# A nanobody against a DUF3006 domain protein

The starting design was a nanobody that lay along a helix of its target, a DUF3006 domain-containing protein from *Psychrobacillus vulpis*, and reached across to a strand and an acidic loop.

Target sequence: MRKERSLVKWSKYTIDQFDKEIAVLLKYPEETEKLLLPRSQFNDTFQEGDIVHICKQNETYEIRQLKEETQHQKEKIQNLIEELKKNGGARHL

Starting nanobody, numbered sequentially rather than by an antibody scheme: QVQLQESGGGLVQAGGSLRLSCTVSGRTSSIFLMGWFRQAAGKGREFVAAMIWSGGSTYHTDSVKGRFTISKDSAKNTMYLQMNSLKPEDTAVYYCAHSDVVSDTTSPEWAGNWGQGTQVTVSS

Here is the predicted structure of the unmutated complex.
Amino acid sequence: MRKERSLVKWSKYTIDQFDKEIAVLLKYPEETEKLLLPRSQFNDTFQEGDIVHICKQNETYEIRQLKEETQHQKEKIQNLIEELKKNGGARHL
Amino acid sequence: QVQLQESGGGLVQAGGSLRLSCTVSGRTSSIFLMGWFRQAAGKGREFVAAMIWSGGSTYHTDSVKGRFTISKDSAKNTMYLQMNSLKPEDTAVYYCAHSDVVSDTTSPEWAGNWGQGTQVTVSS
Repeated sequence: MRKERSLVKWSKYTIDQFDKEIAVLLKYPEETEKLLLPRSQFNDTFQEGDIVHICKQNETYEIRQLKEETQHQKEKIQNLIEELKKNGGARHL
Repeated sequence: QVQLQESGGGLVQAGGSLRLSCTVSGRTSSIFLMGWFRQAAGKGREFVAAMIWSGGSTYHTDSVKGRFTISKDSAKNTMYLQMNSLKPEDTAVYYCAHSDVVSDTTSPEWAGNWGQGTQVTVSS
């Protein structure tokens, strides 16, 4: 039997900060909208900067790590920074 | 349309400190990668520091590492550059800019107010 795909909406967030008992998430891609969740909804595998999918169901949240997307973004940023250091700045602007 | 405004520059003695601010206004879009660049008279613009807005990872060019610290205040939509142990070679116009790191390009464009900036002058 195929896994039931939820009809509810999944939304992307970036984990901005773990602050004591609260996780601060910013809605991807605009990041102008905050979502505050209890820190306890995140196990120890989640890190600040992770891109996640979140779905609200029956007053609970299901949270999935988007590990490949997170890693891809980290690699792009590292490459950009290394090029900026080598070329002395934003000469392409 | 996003607008960036630098402030906090000035004249300071070598060994002194300054804190620059970059205030974001007019936003209807997110800010993914924020950066500081500088341009000394008669020279090209160079990278100084950057941070990922979400998650707070920071990066610095080698000549300022350990002396400059980039940070943010998300509630005020403001990025800072704390500059300590300033040297005459840090004299430049400083600019802030942002970049969309979710773009598929390998060389994303930086958007900033390259005609304005804030002057930092470090006297010996």

All structures and outcomes here were computed, and none was measured in the laboratory.

Binder residues Phe47, Ile52, Tyr59, Val101, Pro108 and Trp110 covered the helix's nonpolar face, formed by target Ile77, Leu80, Ile81 and Leu84. Of the binder's three variable loops, CDR1 rested on the acidic loop at target Pro29 to Glu31, CDR2 met the strand at target Thr14 and Asp16, and CDR3 hydrogen-bonded to target Lys76 on the helix.

## The strand and its surroundings

The first variant, Arg27Thr + Gly55Tyr, was predicted to diminish binding sharply. Binder Arg27 in CDR1 had only brushed the acidic loop, whereas Gly55 in CDR2 had hydrogen-bonded through its backbone to target Asp16. The variant could not be placed reliably, perhaps because a ring crowded that close approach.

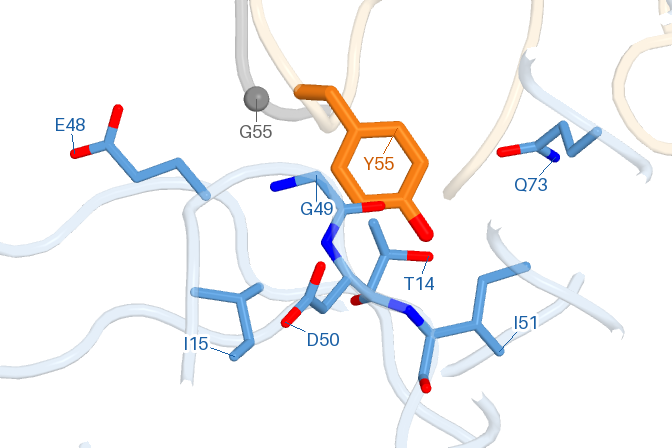
Gly55Tyr laid onto the earlier pose near target Thr14, Ile15 and Gly49, with the old side chain gray, the new one orange and target residues blue. Dashes in these pictures mark polar contacts in a single prediction; only those that persist from model to model count as bonds in the text.

Ser29Gly + Gly55Asp also brought a large predicted drop in binding. Binder Ser29 in CDR1 had been a marginal contact. No dependable pose emerged, but aspartate at position 55 would have added both bulk and a like charge beside target Asp16.

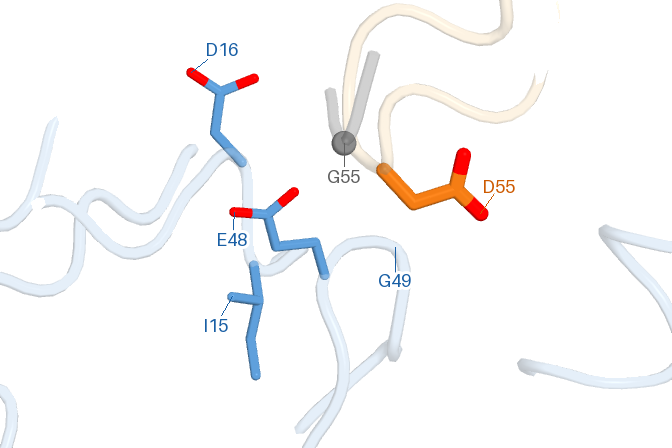
Gly55Asp near target Ile15, Asp16 and Glu48.

Leu33Ser + Ser103Gly was predicted to diminish binding greatly. Binder Leu33 in CDR1 had grazed target Ile77 and Leu80, and the backbone of Ser103 in CDR3 had hydrogen-bonded to target Lys76. The pose became uncertain. Glycine retains backbone bonding groups, so a looser CDR3 or the loss of leucine's nonpolar bulk may have been responsible.

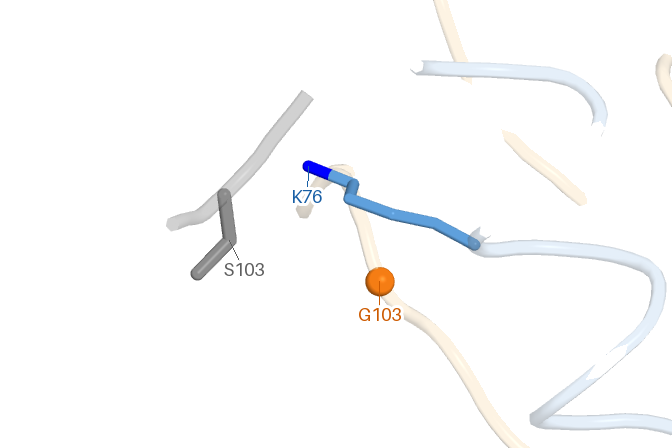
Ser103Gly laid onto the earlier pose beside target Lys76.

With Ser29His + Phe32Ile, both in CDR1, predicted binding was essentially unchanged. The histidine remained peripheral. Binder Phe32 had packed against target Pro29 and Glu31, while isoleucine only skimmed target Gln73 and Ile77, suggesting that the ring's contacts were dispensable.

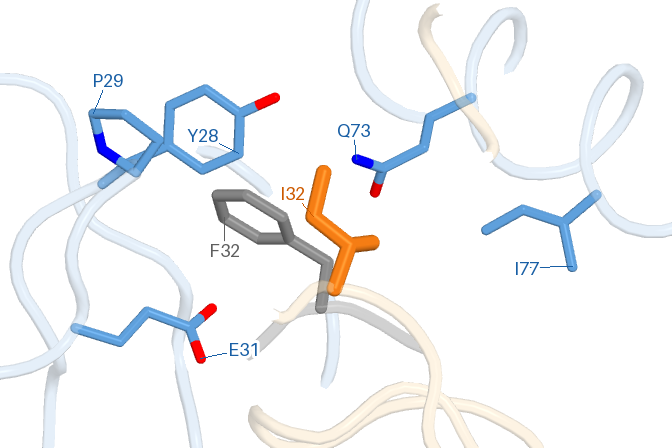
Phe32Ile among target Pro29, Glu31, Gln73 and Ile77.

Gly55Lys + Asp104Asn was predicted to diminish binding severely. Binder Asp104 in CDR3 had lightly touched target Lys76, and the variant had no trustworthy pose. Lysine's charge should have suited target Asp16, so the recurring trouble at position 55 seemed more a matter of space or backbone shape.

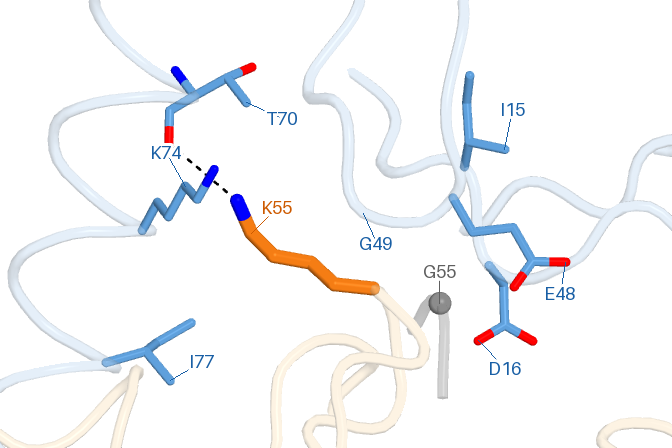
Gly55Lys near target Asp16, Glu48 and Gly49.

## CDR1 and CDR3 beside the helix

Ile31Ser + Glu109Phe left predicted binding about the same. In CDR1, a faint contact with target Glu31 became a hydrogen bond from the backbone of binder Ser31. In CDR3, Phe109 packed on target Leu80 and Leu84, where glutamate had merely approached target Leu93. Binder Phe37 also reached the helix, but Phe32 and Pro108 lost their packing, possibly cancelling the gains.

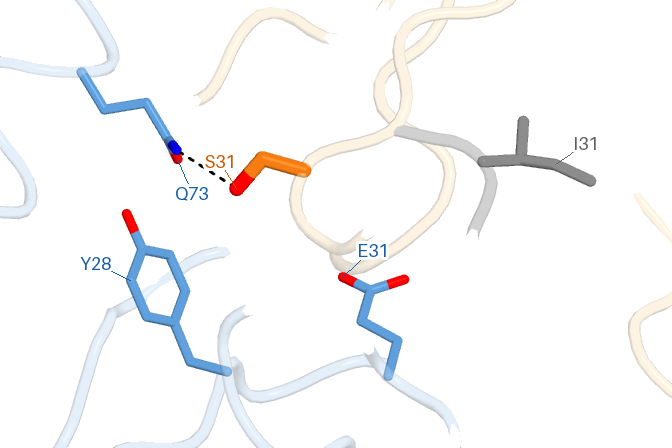
Ile31Ser near target Tyr28, Glu31 and Gln73, with the old binder laid onto the new pose.

Ser30Pro + Phe32Ile was predicted to diminish binding. Both CDR1 residues had rested on the acidic loop, Ser30 against target Glu30, and the variant could not be positioned with confidence. Since Phe32Ile had been tolerated earlier, proline was the likelier cause: it restricts the backbone and lacks an amide hydrogen.

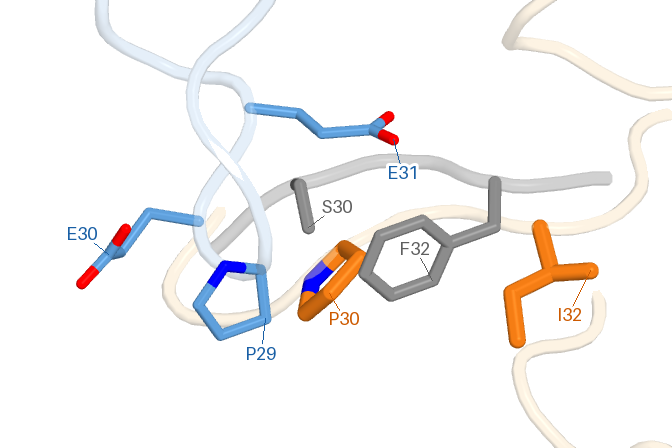
Ser30Pro + Phe32Ile beside target Pro29, Glu30 and Glu31.

For Val102Phe + Trp110Tyr in CDR3, the prediction showed little change in binding. Position 102 stayed at the fringe near target Lys76. Tyrosine gave up tryptophan's packing on target Leu80 and Leu84 and only brushed target Arg91 and His92, while binder Pro108 also left target Leu80. The contacts did not explain why these losses cost so little.

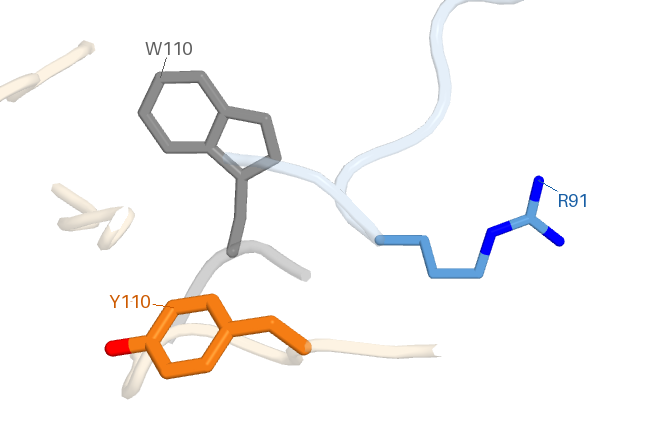
Trp110Tyr near target Arg91, with the old binder laid onto the new pose.

## CDR2 between strand and helix

Ser54Phe + Val101Ile was predicted to diminish binding. Binder Ser54 in CDR2 had packed on target Thr14 and hydrogen-bonded to target Glu31, while Val101 in CDR3 had contacted target Lys76 and Ile77. No reliable pose remained. Losing the serine hydroxyl was a plausible cause, though the larger isoleucine may have contributed.

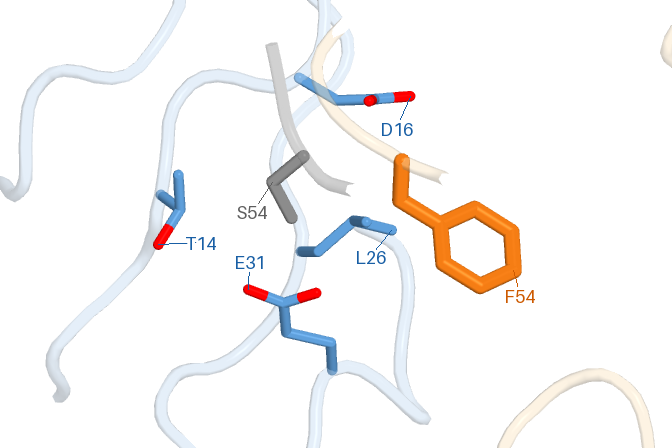
Ser54Phe among target Thr14, Asp16, Leu26 and Glu31.

Predicted binding fell steeply with Arg27Thr + Gly55Val. Again no convincing pose was found, suggesting that even a compact side chain disturbed the binder's backbone pairing with target Asp16. The accompanying loss of arginine near the acidic loop could not be ruled out as a cause.

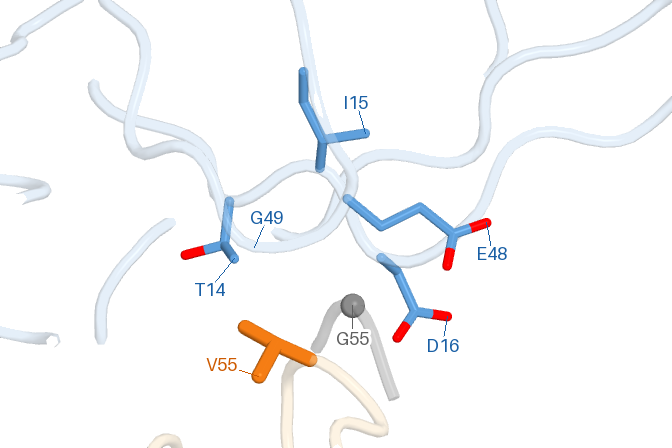
Gly55Val near target Thr14, Ile15 and Asp16.

Ile52Met + Gly55Arg, both in CDR2, was predicted to diminish binding. Methionine preserved the packing on target Ile77. Arginine packed on target Thr14, formed a salt bridge with target Glu31 and hydrogen-bonded to target Gln73, but the binder shifted and the bonds from position 55 to target Asp16 disappeared. The new contacts apparently did not repay the displacement.

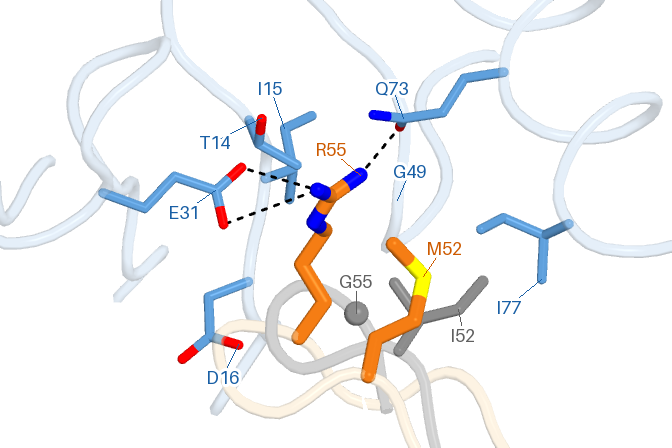
Ile52Met + Gly55Arg among target Thr14, Asp16, Glu31, Gln73 and Ile77.

Ile31Met + Ser54Gly was likewise predicted to diminish binding. Binder Ile31 had made little contact, and the variant's placement was uncertain. Glycine, like phenylalanine, could not supply the hydroxyl that bonded to target Glu31, which suggested that smallness alone was insufficient at position 54.

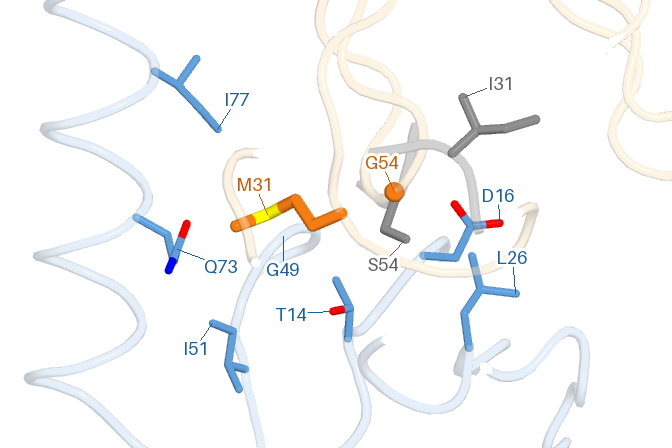
Ile31Met + Ser54Gly with target Thr14, Asp16, Leu26 and Ile77.

## The acidic loop and the adjoining helix

For Phe32Leu + Leu33Ile in CDR1, the prediction was diminished binding. Binder Leu32 exchanged the acidic loop for target Gln73, Lys76 and Ile77, and Ile33 packed more fully on the helix. Meanwhile binder Phe47 lost target Ile81 and Pro108 lost target Leu80, so the new packing may have displaced existing contacts.

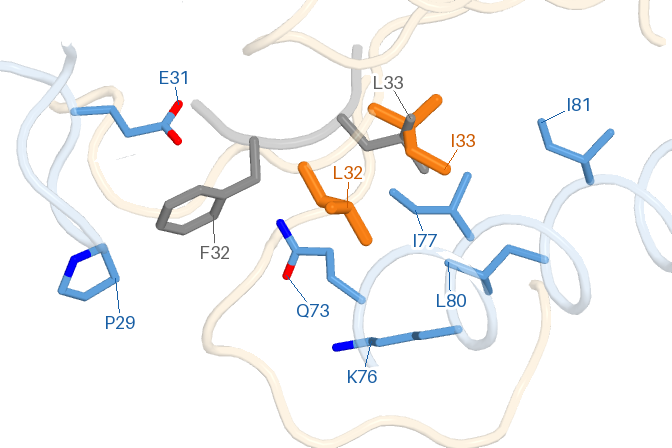
Phe32Leu + Leu33Ile near target Pro29, Glu31, Ile77, Leu80 and Ile81.

Ser30Gly + Ile52Leu was predicted to boost binding and became the best design so far. Where serine had packed on target Glu30, binder Gly30 made a backbone-to-backbone hydrogen bond, perhaps allowed by glycine's flexibility. Leu52 kept the contact with target Ile77. Binder Ile31 gained target Tyr28 and Phe37 gained target Leu84, although Phe32 left the acidic loop and Ser54 left target Thr14. Both replacements were carried forward, their separate contributions unknown.

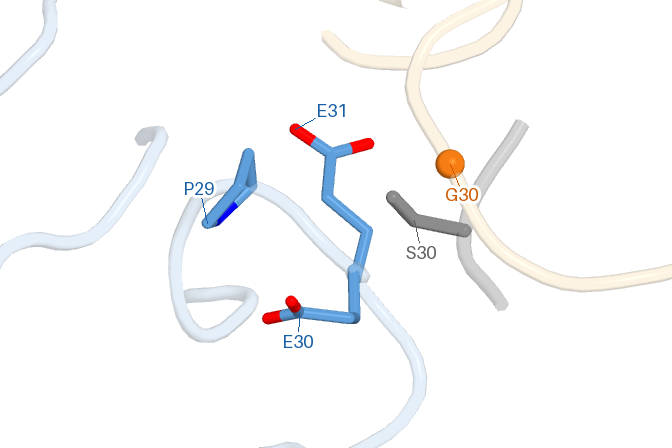
Ser30Gly beside target Pro29, Glu30 and Glu31.

Added to that design, Ser29Gln + Ser54Met was predicted to diminish binding greatly. The glutamine stayed peripheral. Methionine packed on target Thr14, Asp16, Leu26 and Glu31 but could not reproduce serine's hydrogen bond, and binder Gly30 lost its bond to target Glu30. Broader packing seemed a poor substitute for these polar links.

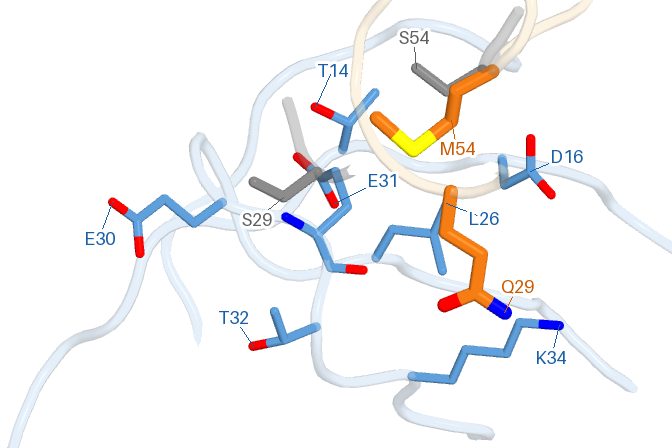
Ser29Gln + Ser54Met near target Thr14, Asp16, Leu26, Glu30 and Glu31.

Ile31Val + Val101Arg was predicted to boost binding over the best design so far, and both replacements were kept. Binder Val31 retained target Tyr28 while releasing target Glu31. Arg101 traded valine's helix contacts for a salt bridge with target Glu30, placing positive charge at the acidic loop. The helix stayed engaged, as binder Val102 now packed on target Ile77 and the Ser103 backbone bonded to target Lys76.

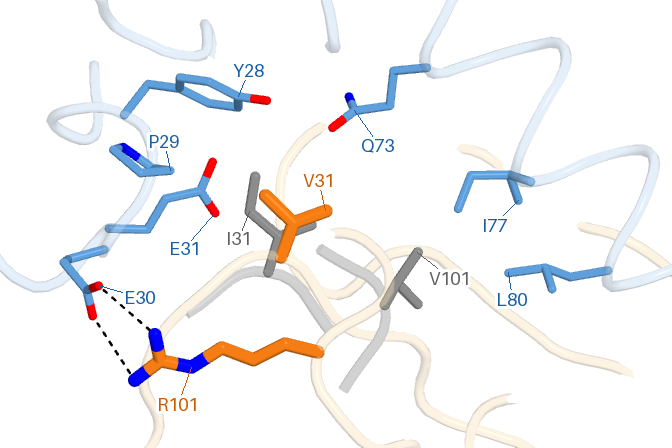
Ile31Val + Val101Arg among target Tyr28, Glu30, Glu31 and Ile77.

Arg101Val + Ser107Asp, both in CDR3, was predicted to diminish binding relative to that design. Valine returned to target Ile77 at the expense of the salt bridge, and aspartate made no lasting contact where serine had grazed target Leu80. Binder Val102 also lost its packing, and framework Asp62 its salt bridge with target Lys85. This supported a role for arginine without isolating it.

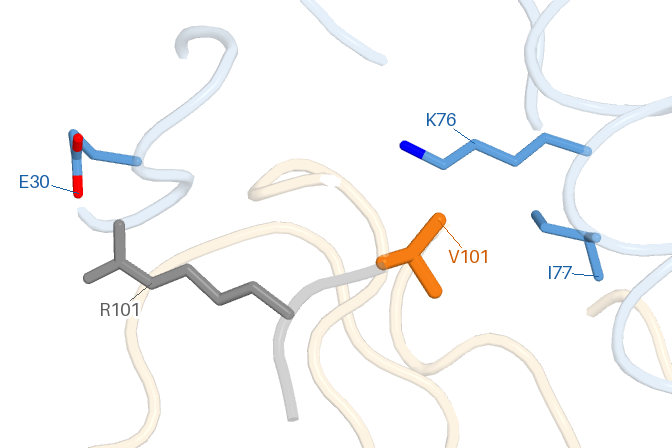
Arg101Val near target Glu30, Lys76 and Ile77.

## What this target wants from a binder

The best design overall carried Ser30Gly + Ile31Val + Ile52Leu + Val101Arg. It had a confidently modelled interface and was predicted to bind far better than the start.

Final sequence: QVQLQESGGGLVQAGGSLRLSCTVSGRTSGVFLMGWFRQAAGKGREFVAAMLWSGGSTYHTDSVKGRFTISKDSAKNTMYLQMNSLKPEDTAVYYCAHSDRVSDTTSPEWAGNWGQGTQVTVSS

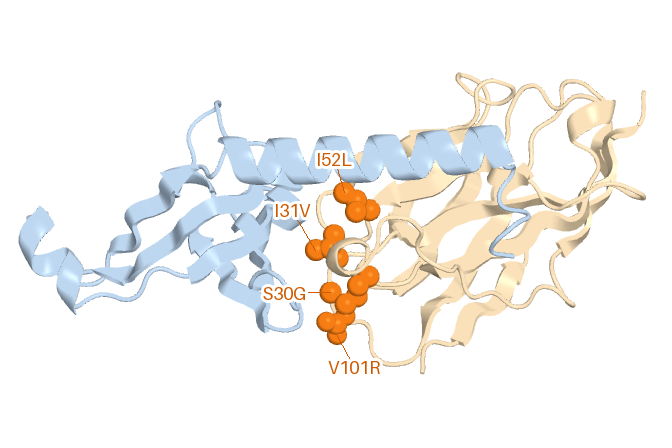
The whole final complex, with the target pale blue, the binder pale orange and side chains differing from the start as orange spheres.

On the helix, the predictions favored nonpolar cover for target Ile77, Leu80, Ile81 and Leu84, supplied by binder Leu33, Phe47, Leu52, Tyr59, Val102, Pro108 and Trp110. Polar links bordered this patch, from the CDR3 backbone to target Lys76 and from binder Asp62 to target Lys85. Beyond the helix, the framework hydrogen-bonded to target Gly88 and packed on target Leu93.

At the acidic loop and strand, they favored small residues and complementary charge. Binder Gly30 and Arg101 met target Glu30, Val31 packed on target Tyr28, Ser54 bonded to target Glu31, and Gly55 and Lys72 held target Asp16.

The predictions argued against any side chain at binder position 55, losing the hydroxyl at 54, proline at 30, and the pairing Leu33Ser + Ser103Gly, though each replacement was tested only alongside another. Added packing was not favored when it came at the cost of established contacts.